# Changing an antibody against the S4 domain of pseudouridine synthase D

The target is the S4 RNA-binding domain of Escherichia coli ribosomal large subunit pseudouridine synthase D.

Target sequence: QRLDQALAEMFPDYSRSRIKEWILDQRVLVNGKVCDKPKEKVLGGEQVAINAEIEEEARFEPQDIPLDIVYEDE

Starting antibody Fv, numbered sequentially along each chain: VH: EVQLVESGGGLVQPGRSLRLSCTASGFIFTNYYMSWVRQAPGKGLEWVAEIRIKSENYHTEYAESVKGRFTISRDDSKSIVYLQMNSLRTEDTALYYCTRVQRLLVAGITGFTFTIDVWGKGTTVTVSS VL: DIQMTQSPSSVSASVGDRVTITCRASQSISSKLNWYQQKPGKAPKLLIYAASNLQSGVPSRFSGSGSGTDFTLTISSLQPEDFASYFCQQGYTLPLTFGGGTKVEME

Predicted structure:
Amino acid sequence: QRLDQALAEMFPDYSRSRIKEWILDQRVLVNGKVCDKPKEKVLGGEQVAINAEIEEEARFEPQDIPLDIVYEDE
Amino acid sequence: EVQLVESGGGLVQPGRSLRLSCTASGFIFTNYYMSWVRQAPGKGLEWVAEIRIKSENYHTEYAESVKGRFTISRDDSKSIVYLQMNSLRTEDTALYYCTRVQRLLVAGITGFTFTIDVWGKGTTVTVSS
Amino acid sequence: DIQMTQSPSSVSASVGDRVTITCRASQSISSKLNWYQQKPGKAPKLLIYAASNLQSGVPSRFSGSGSGTDFTLTISSLQPEDFASYFCQQGYTLPLTFGGGTKVEME
Repeated sequence: QRLDQALAEMFPDYSRSRIKEWILDQRVLVNGKVCDKPKEKVLGGEQVAINAEIEEEARFEPQDIPLDIVYEDE
Repeated sequence: EVQLVESGGGLVQPGRSLRLSCTASGFIFTNYYMSWVRQAPGKGLEWVAEIRIKSENYHTEYAESVKGRFTISRDDSKSIVYLQMNSLRTEDTALYYCTRVQRLLVAGITGFTFTIDVWGKGTTVTVSS
Repeated sequence: DIQMTQSPSSVSASVGDRVTITCRASQSISSKLNWYQQKPGKAPKLLIYAASNLQSGVPSRFSGSGSGTDFTLTISSLQPEDFASYFCQQGYTLPLTFGGGTKVEME
């Protein structure tokens, strides 16, 4: 399976375009190592993480809050 | 390869100032938060300060113990992080590490995890009469 | 601030032993715990991020588990190069805070 497809499944809150941008910007780690090729084949079971940047959009640090919430992170 | 090299440590008297520098190489510097972590002799690790990236307006955060006295900054064109340390105290004596910080999204975990994936070798600051 | 309590503070072990180190957070940190190894005179090195994810280049004898407040680092079969100090660190919120460390030393 392609890396970009796998990431789209794992992180459904983010667009395919944003995911591709993160891959090409060297922000995606596969088993702790940077992978910058969207079409790179992954077998499944790899540890995947994204060193993401915060956009202007509202983002909240991890605390579950029951409704629309004060945005703390810039 | 990925390297962080600190400099600027030394022996200074209380109340004086010192500026640490950290030269980064081998990675896209502008993608990463940078921070300083210190380790007092025979003690554990203490996070000191963090500076974020340009798209986040270079936002900074400080440990309470140094707030108002220390200033972290970065020069993206030179890939350098600085720590300006004013009004130094004896309790600021430590080995100071420049650190590269990731703000990670990890599948199955809500929100971000702050992870230090690269450490420099450190530069020693001794504050003594 | 979130306090991180490690135990034990030291352990004497032999090559081949299974070593278990624990870390407890003063409040839930989800799975946002990192483990570091530090040898004398050297900088810390990342071993495990987000509780259970092995950093690139770290041998598979290292593993991490836990969530919430209780976390464990396990070395399944201790090697000579594993005698070092180990620190946990919560990556949940600022200020980032570290456990007090566990020294693994030769028996």

All structures and outcomes here are computed predictions, and none has been measured.

## Trial 1: VH Arg103 to Phe

Should changing VH Arg103 to Phe, in CDR-H3, be avoided?

Result: No, it boosts predicted binding and becomes the baseline. Both residues hydrogen-bond through their backbone to target Asn51 and Ala52 and rest against target Ile54. The pose shifts, and Phe also reaches target Val70. An aromatic ring probably suits these nonpolar neighbours better than a charged side chain does.

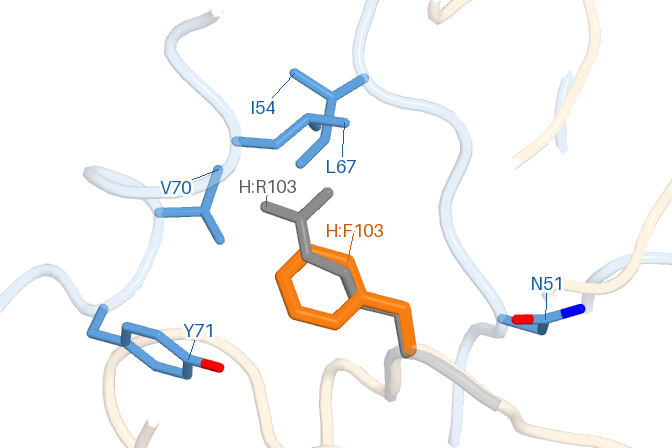
VH Arg103 (gray) to Phe (orange), with the old binder overlaid on the new pose and target Asn51, Ile54, Leu67, Val70 and Tyr71 in blue. Only one of the repeated predictions is pictured each time, with dashes for its possible hydrogen bonds; the text goes by what most predictions agree on, which may be fewer bonds.

## Trial 2: VH Tyr33 to Phe

Does VH Tyr33 to Phe, in CDR-H1, give the target a stronger partner than the baseline?

Result: Yes, a slightly stronger one is predicted, and the change is carried forward. Removing the hydroxyl shifts the pose, but neither ring makes a steady target contact, so the contacts do not explain the small gain.

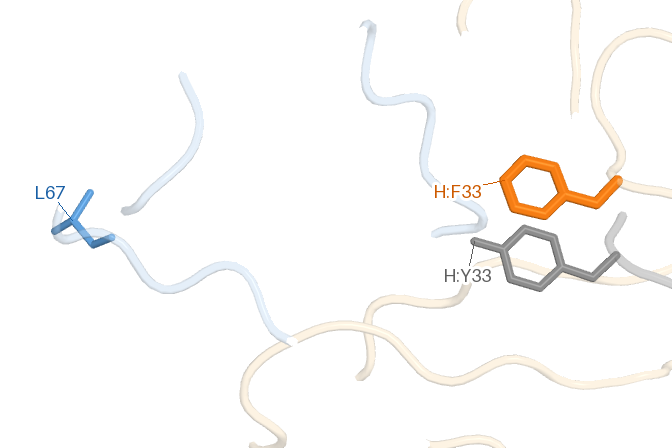
VH Tyr33 to Phe, shown with target Leu67.

## Trial 3: VH Phe114 to Val

Would you keep or drop VH Phe114 to Val, in CDR-H3?

Result: Drop it; predicted binding suffers. Neither residue touches the target consistently, yet VH Asn31 loses its backbone hydrogen bonds to target Arg27 and Asn51. The large ring may support the loop's shape in a way that a small, branched side chain cannot.

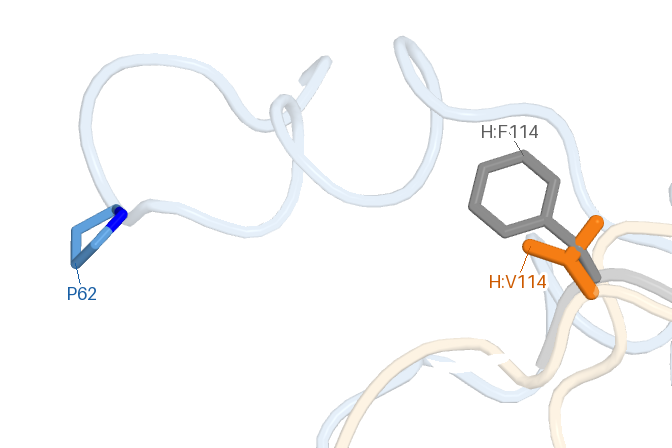
VH Phe114 to Val, shown with target Pro62.

## Trial 4: VH Thr110 to Asn

Should VH Thr110 to Asn, in CDR-H3, be avoided?

Result: Not necessarily; it is predicted to be neutral, and the baseline stays. One small polar residue replaces another, and neither has a steady partner on the target. Elsewhere, VL Tyr49 loses its hydrogen bond to target Gln47 at no evident net cost.

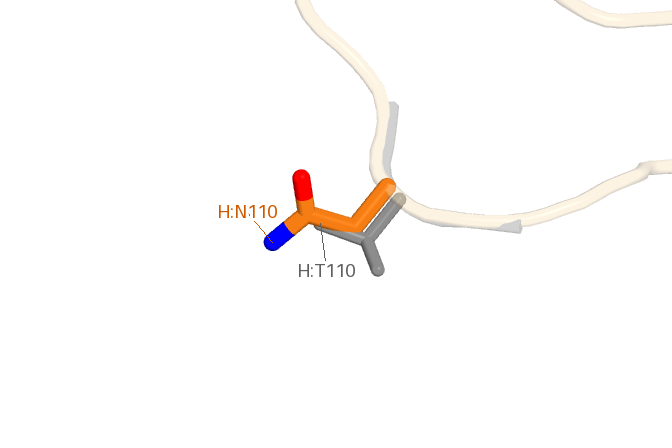
VH Thr110 to Asn, with no target residue close enough to draw.

## Trial 5: VH Arg52 to Trp

Could you check whether VH Arg52 to Trp, in CDR-H2, makes a stronger partner for the target?

Result: The prediction is an equivalent partner, so Arg stays. Arg has no stable contact here, whereas Trp lies against target Ile54, Val70 and Tyr71. However, the pose shifts, separating VH Leu105 from target Ala52 and VH Ser55 from target Glu53. Such losses may cancel the new hydrophobic packing.

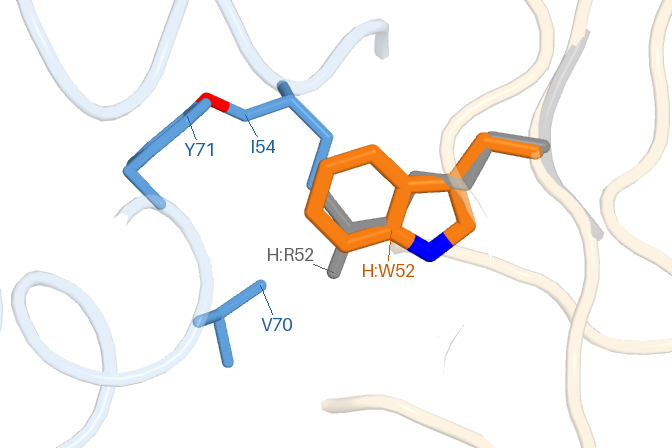
VH Arg52 to Trp, with the old binder overlaid on the new pose, beside target Ile54, Val70 and Tyr71.

## Trial 6: VL Asn53 to Phe

Would you keep or drop VL Asn53 to Phe, in CDR-L2?

Result: Either way; modelled binding hardly shifts, and the baseline stands. Phe leans on target Gln47 just as Asn does. VH Ala107 gains a backbone hydrogen bond with target Val48, while VL Tyr49 loses its bond to target Gln47, perhaps an even trade.

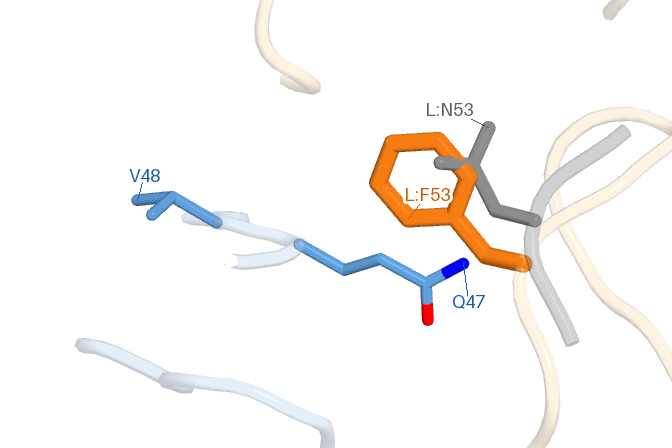
VL Asn53 to Phe, shown with target Gln47 and Val48.

## Trial 7: VL Asn53 to Tyr

Is VL Asn53 to Tyr a change to avoid?

Result: Not necessarily; it is neutral in the prediction, and Asn remains. Tyr also sits against target Gln47, its hydroxyl finds no target partner, and the VL Tyr49 bond again disappears. A larger ring seems to offer little beside this polar target residue.

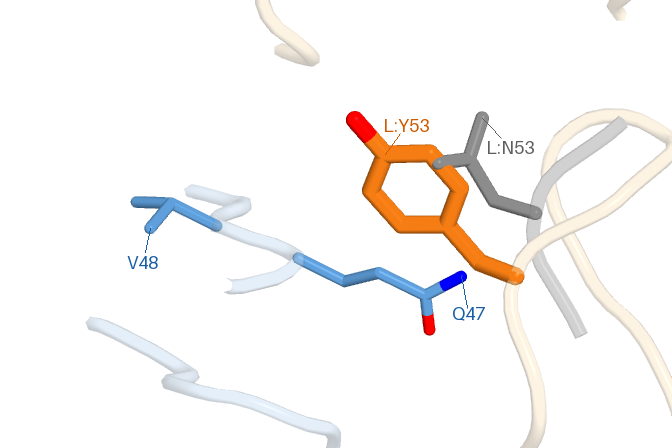
VL Asn53 to Tyr, shown with target Gln47 and Val48.

## Trial 8: VH Tyr32 to Asn

Does VH Tyr32 to Asn, in CDR-H1, give the target a stronger partner?

Result: No, a weaker one is predicted, so Tyr stays. Packing against target Asn51 gives way to a hydrogen bond with it. The pose moves, VH Ile28 leaves target Gln26, and VH Asn31 loses its backbone bond to target Asn51. The ring's bulk may position CDR-H1 better than the new bond can.

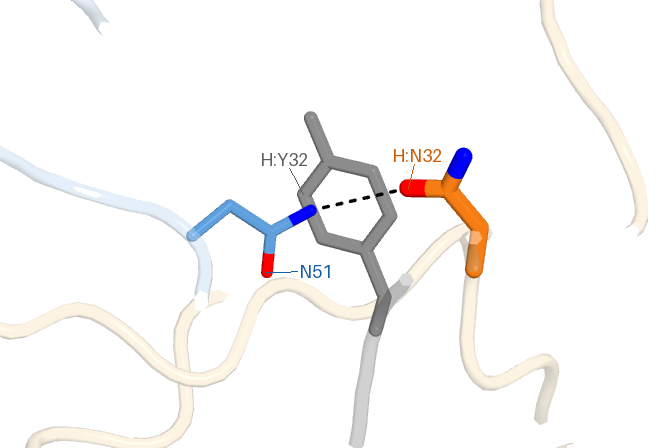
VH Tyr32 to Asn, shown with target Asn51.

## Trial 9: VL Leu54 to Asn

Would you keep the CDR-L2 change VL Leu54 to Asn, or drop it?

Result: Either would do; computed binding is about the same, and Leu is retained. The backbone hydrogen bond from Leu to target Gln47 is lost, and Asn makes no lasting contact. VH Phe112 meanwhile meets target Phe60, and VH Ala107 bonds to the backbone of target Val48, which may compensate.

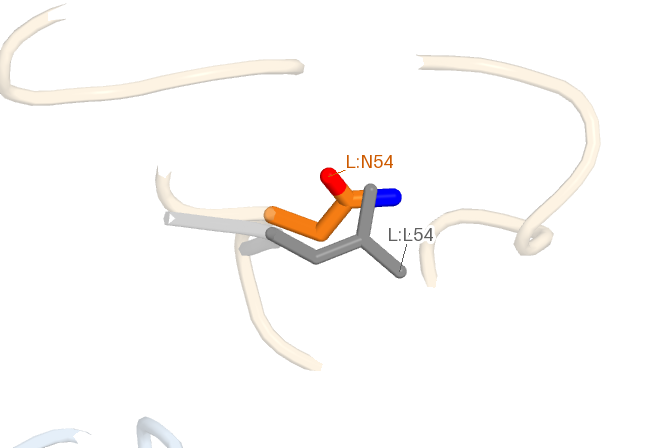
VL Leu54 to Asn, with no target residue near enough to show.

## Trial 10: VH Phe114 to Leu

Should VH Phe114 to Leu, in CDR-H3, be avoided?

Result: Yes, predicted binding drops, and Phe stays. Phe has no steady target contact in this baseline, and Leu only grazes target Pro66. In the same loop, VH Leu104 loses target Ala49 and VH Leu105 loses target Ala52. Since Val also falls short, the loop appears to need the ring's size or shape as well as its hydrophobicity.

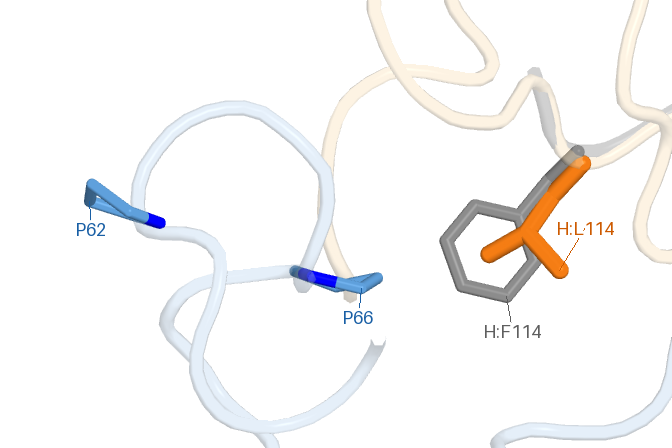
VH Phe114 to Leu, shown with target Pro62 and Pro66.

## Trial 11: VH Gln102 to Met

Could you check whether VH Gln102 to Met, in CDR-H3, makes a stronger partner than the baseline?

Result: Yes, it is predicted to be stronger, and it becomes the baseline. Met preserves Gln's packing against target Asn51 and adds target Leu29, both on strands. Its flexible, nonpolar side chain likely suits that leucine better than an amide does. The gain comes despite the loss of the bond between VL Tyr49 and target Gln47.

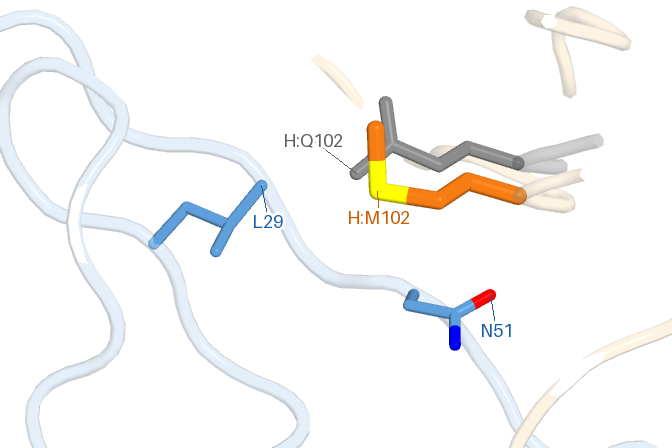
VH Gln102 to Met, shown with target Leu29 and Asn51.

## Trial 12: VH Gly111 to His

Would you keep or drop VH Gly111 to His, in CDR-H3?

Result: Keep it; predicted binding improves slightly, and His joins the baseline. Neither residue holds a target contact, but the pose shifts. VH Phe33 and VH Arg52 settle against target Ile54 and VH Glu56 bonds to its backbone, while VH Asn31 lets go of target Arg27. Replacing flexible glycine may help indirectly by altering the loop's preferred shape.

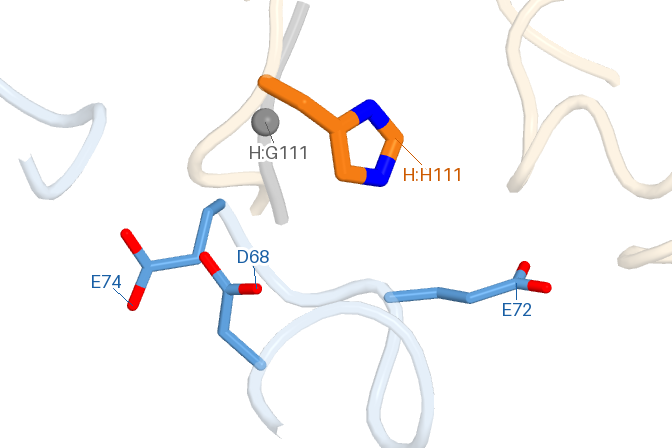
VH Gly111 to His, shown with target Asp68, Glu72 and Glu74.

## Trial 13: VH Phe112 to Thr

Should VH Phe112 to Thr, in CDR-H3, be avoided?

Result: Yes, predicted binding drops sharply, and the baseline holds. Phe spreads across target Ala52 and the target's helical Glu56, Glu57 and Phe60. Thr hydrogen-bonds to target Glu57 and Asp68 but packs only against Glu57. These bonds, which must compete with water, probably cannot replace the surface the ring covers.

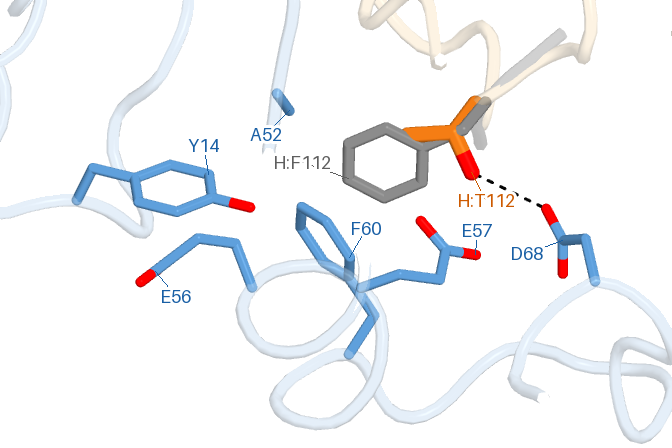
VH Phe112 to Thr, shown with target Tyr14, Ala52, Glu56, Glu57, Phe60 and Asp68.

## Trial 14: VH Phe112 to Arg

Does VH Phe112 to Arg give the target a stronger partner?

Result: No, the modelled partner is weaker, so Phe remains. Arg still lies against target Ala52 and Glu57, forms a salt bridge with the latter, and hydrogen-bonds to target Tyr14 and the target Glu53 backbone. Packing with target Glu56 and Phe60 is lost. Length and charge may explain why Arg costs less than Thr, but this patch seems to prefer a ring despite its acidity.

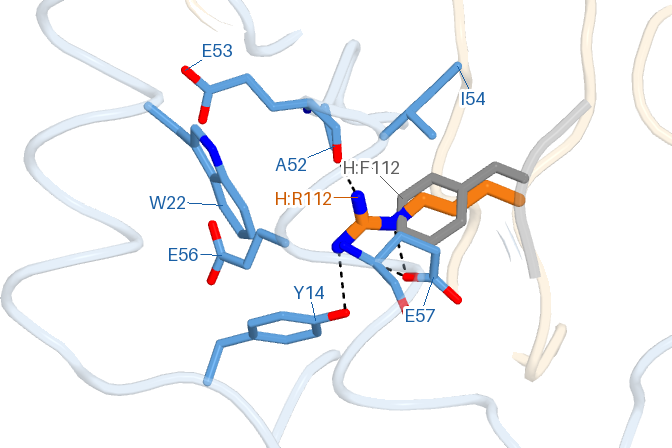
VH Phe112 to Arg, with target residues including Tyr14, Ala52, Glu53, Glu56 and Glu57.

## Trial 15: VL Ser30 to Lys

Would you keep or drop VL Ser30 to Lys, in CDR-L1?

Result: Either way; expected binding stays level, and Ser remains. Ser just brushes target Glu72, whereas Lys rests on target Pro66, forms a salt bridge with target Asp64 and bonds to its backbone. Elsewhere, VH Leu105 loses target Tyr14. That loss, or the cost of stripping water from the charges, may offset the new contacts.

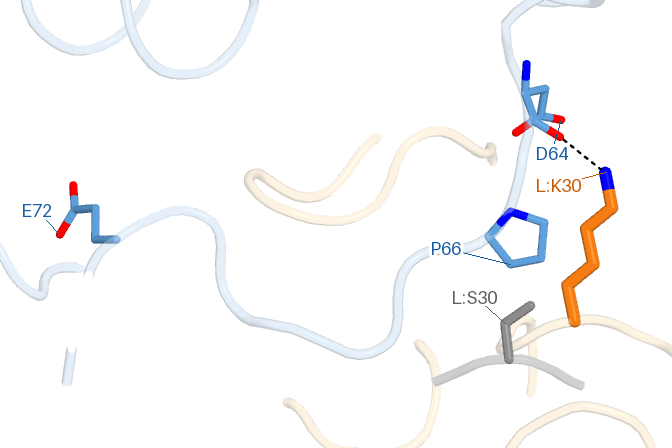
VL Ser30 to Lys, shown with target Asp64, Pro66 and Glu72.

## Trial 16: VH Ile53 to His

Is VH Ile53 to His, in CDR-H2, a change to avoid?

Result: Yes, computed binding falls, and Ile stays. Both residues only skim target Arg27 and Glu53, so local contacts do not explain the difference. The effect may be indirect, as VH Phe103, Leu105 and Phe112 lose packing with target Glu57, Tyr14 and Phe60, respectively.

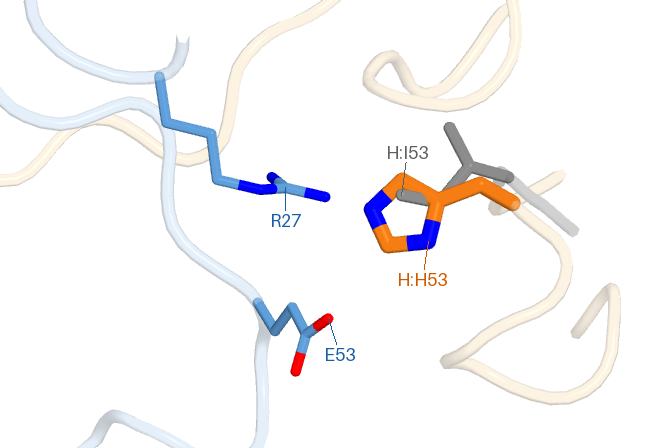
VH Ile53 to His, shown with target Arg27 and Glu53.

## The resulting design

The best design carries four VH changes: Tyr33 to Phe, Gln102 to Met, Arg103 to Phe and Gly111 to His. It is predicted to be far better than the start, with moderate confidence in its modelled interface.

Final sequence: VH: EVQLVESGGGLVQPGRSLRLSCTASGFIFTNYFMSWVRQAPGKGLEWVAEIRIKSENYHTEYAESVKGRFTISRDDSKSIVYLQMNSLRTEDTALYYCTRVMFLLVAGITHFTFTIDVWGKGTTVTVSS VL: DIQMTQSPSSVSASVGDRVTITCRASQSISSKLNWYQQKPGKAPKLLIYAASNLQSGVPSRFSGSGSGTDFTLTISSLQPEDFASYFCQQGYTLPLTFGGGTKVEME

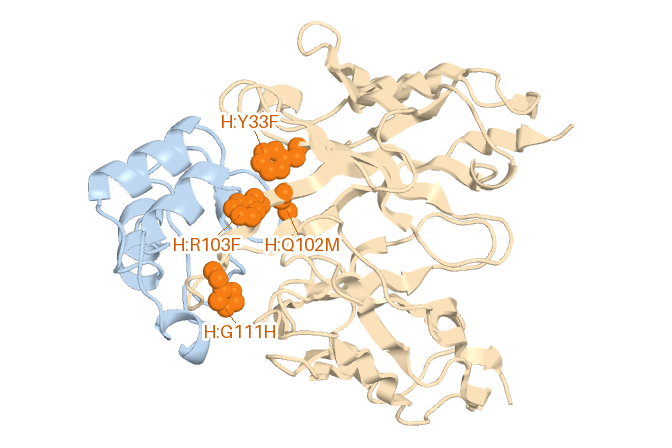
The whole final complex, with the target pale blue, the binder pale orange and the changed side chains as orange spheres.

## What does this target want from a binder?

The predictions favor a CDR-H3 that combines backbone hydrogen bonds with nonpolar packing. The backbones of VH Phe103 and Leu105 bond along target Ile50 to Ala52, while the Leu105 side chain meets target Phe11, Tyr14 and Trp22. Around them, the preferred side chains are Met at VH 102 for target Leu29, Phe at VH 103 for target Ile54, and especially Phe at VH 112 for the target's Glu56, Glu57 and Phe60.

In supporting roles, the predictions favor keeping VH Tyr32, VH Ile53 and VH Phe114, the last of which touches target Ile54 in the final model. VH Phe33 and VH His111 bring slight gains.

They argue against replacing the rings at VH 32, 112 and 114 with smaller or polar side chains, even when a hydrogen bond or salt bridge appears in exchange. The VL changes tried and Trp at VH 52 leave predicted binding about the same, so a new contact is best weighed against what the rest of the interface gives up.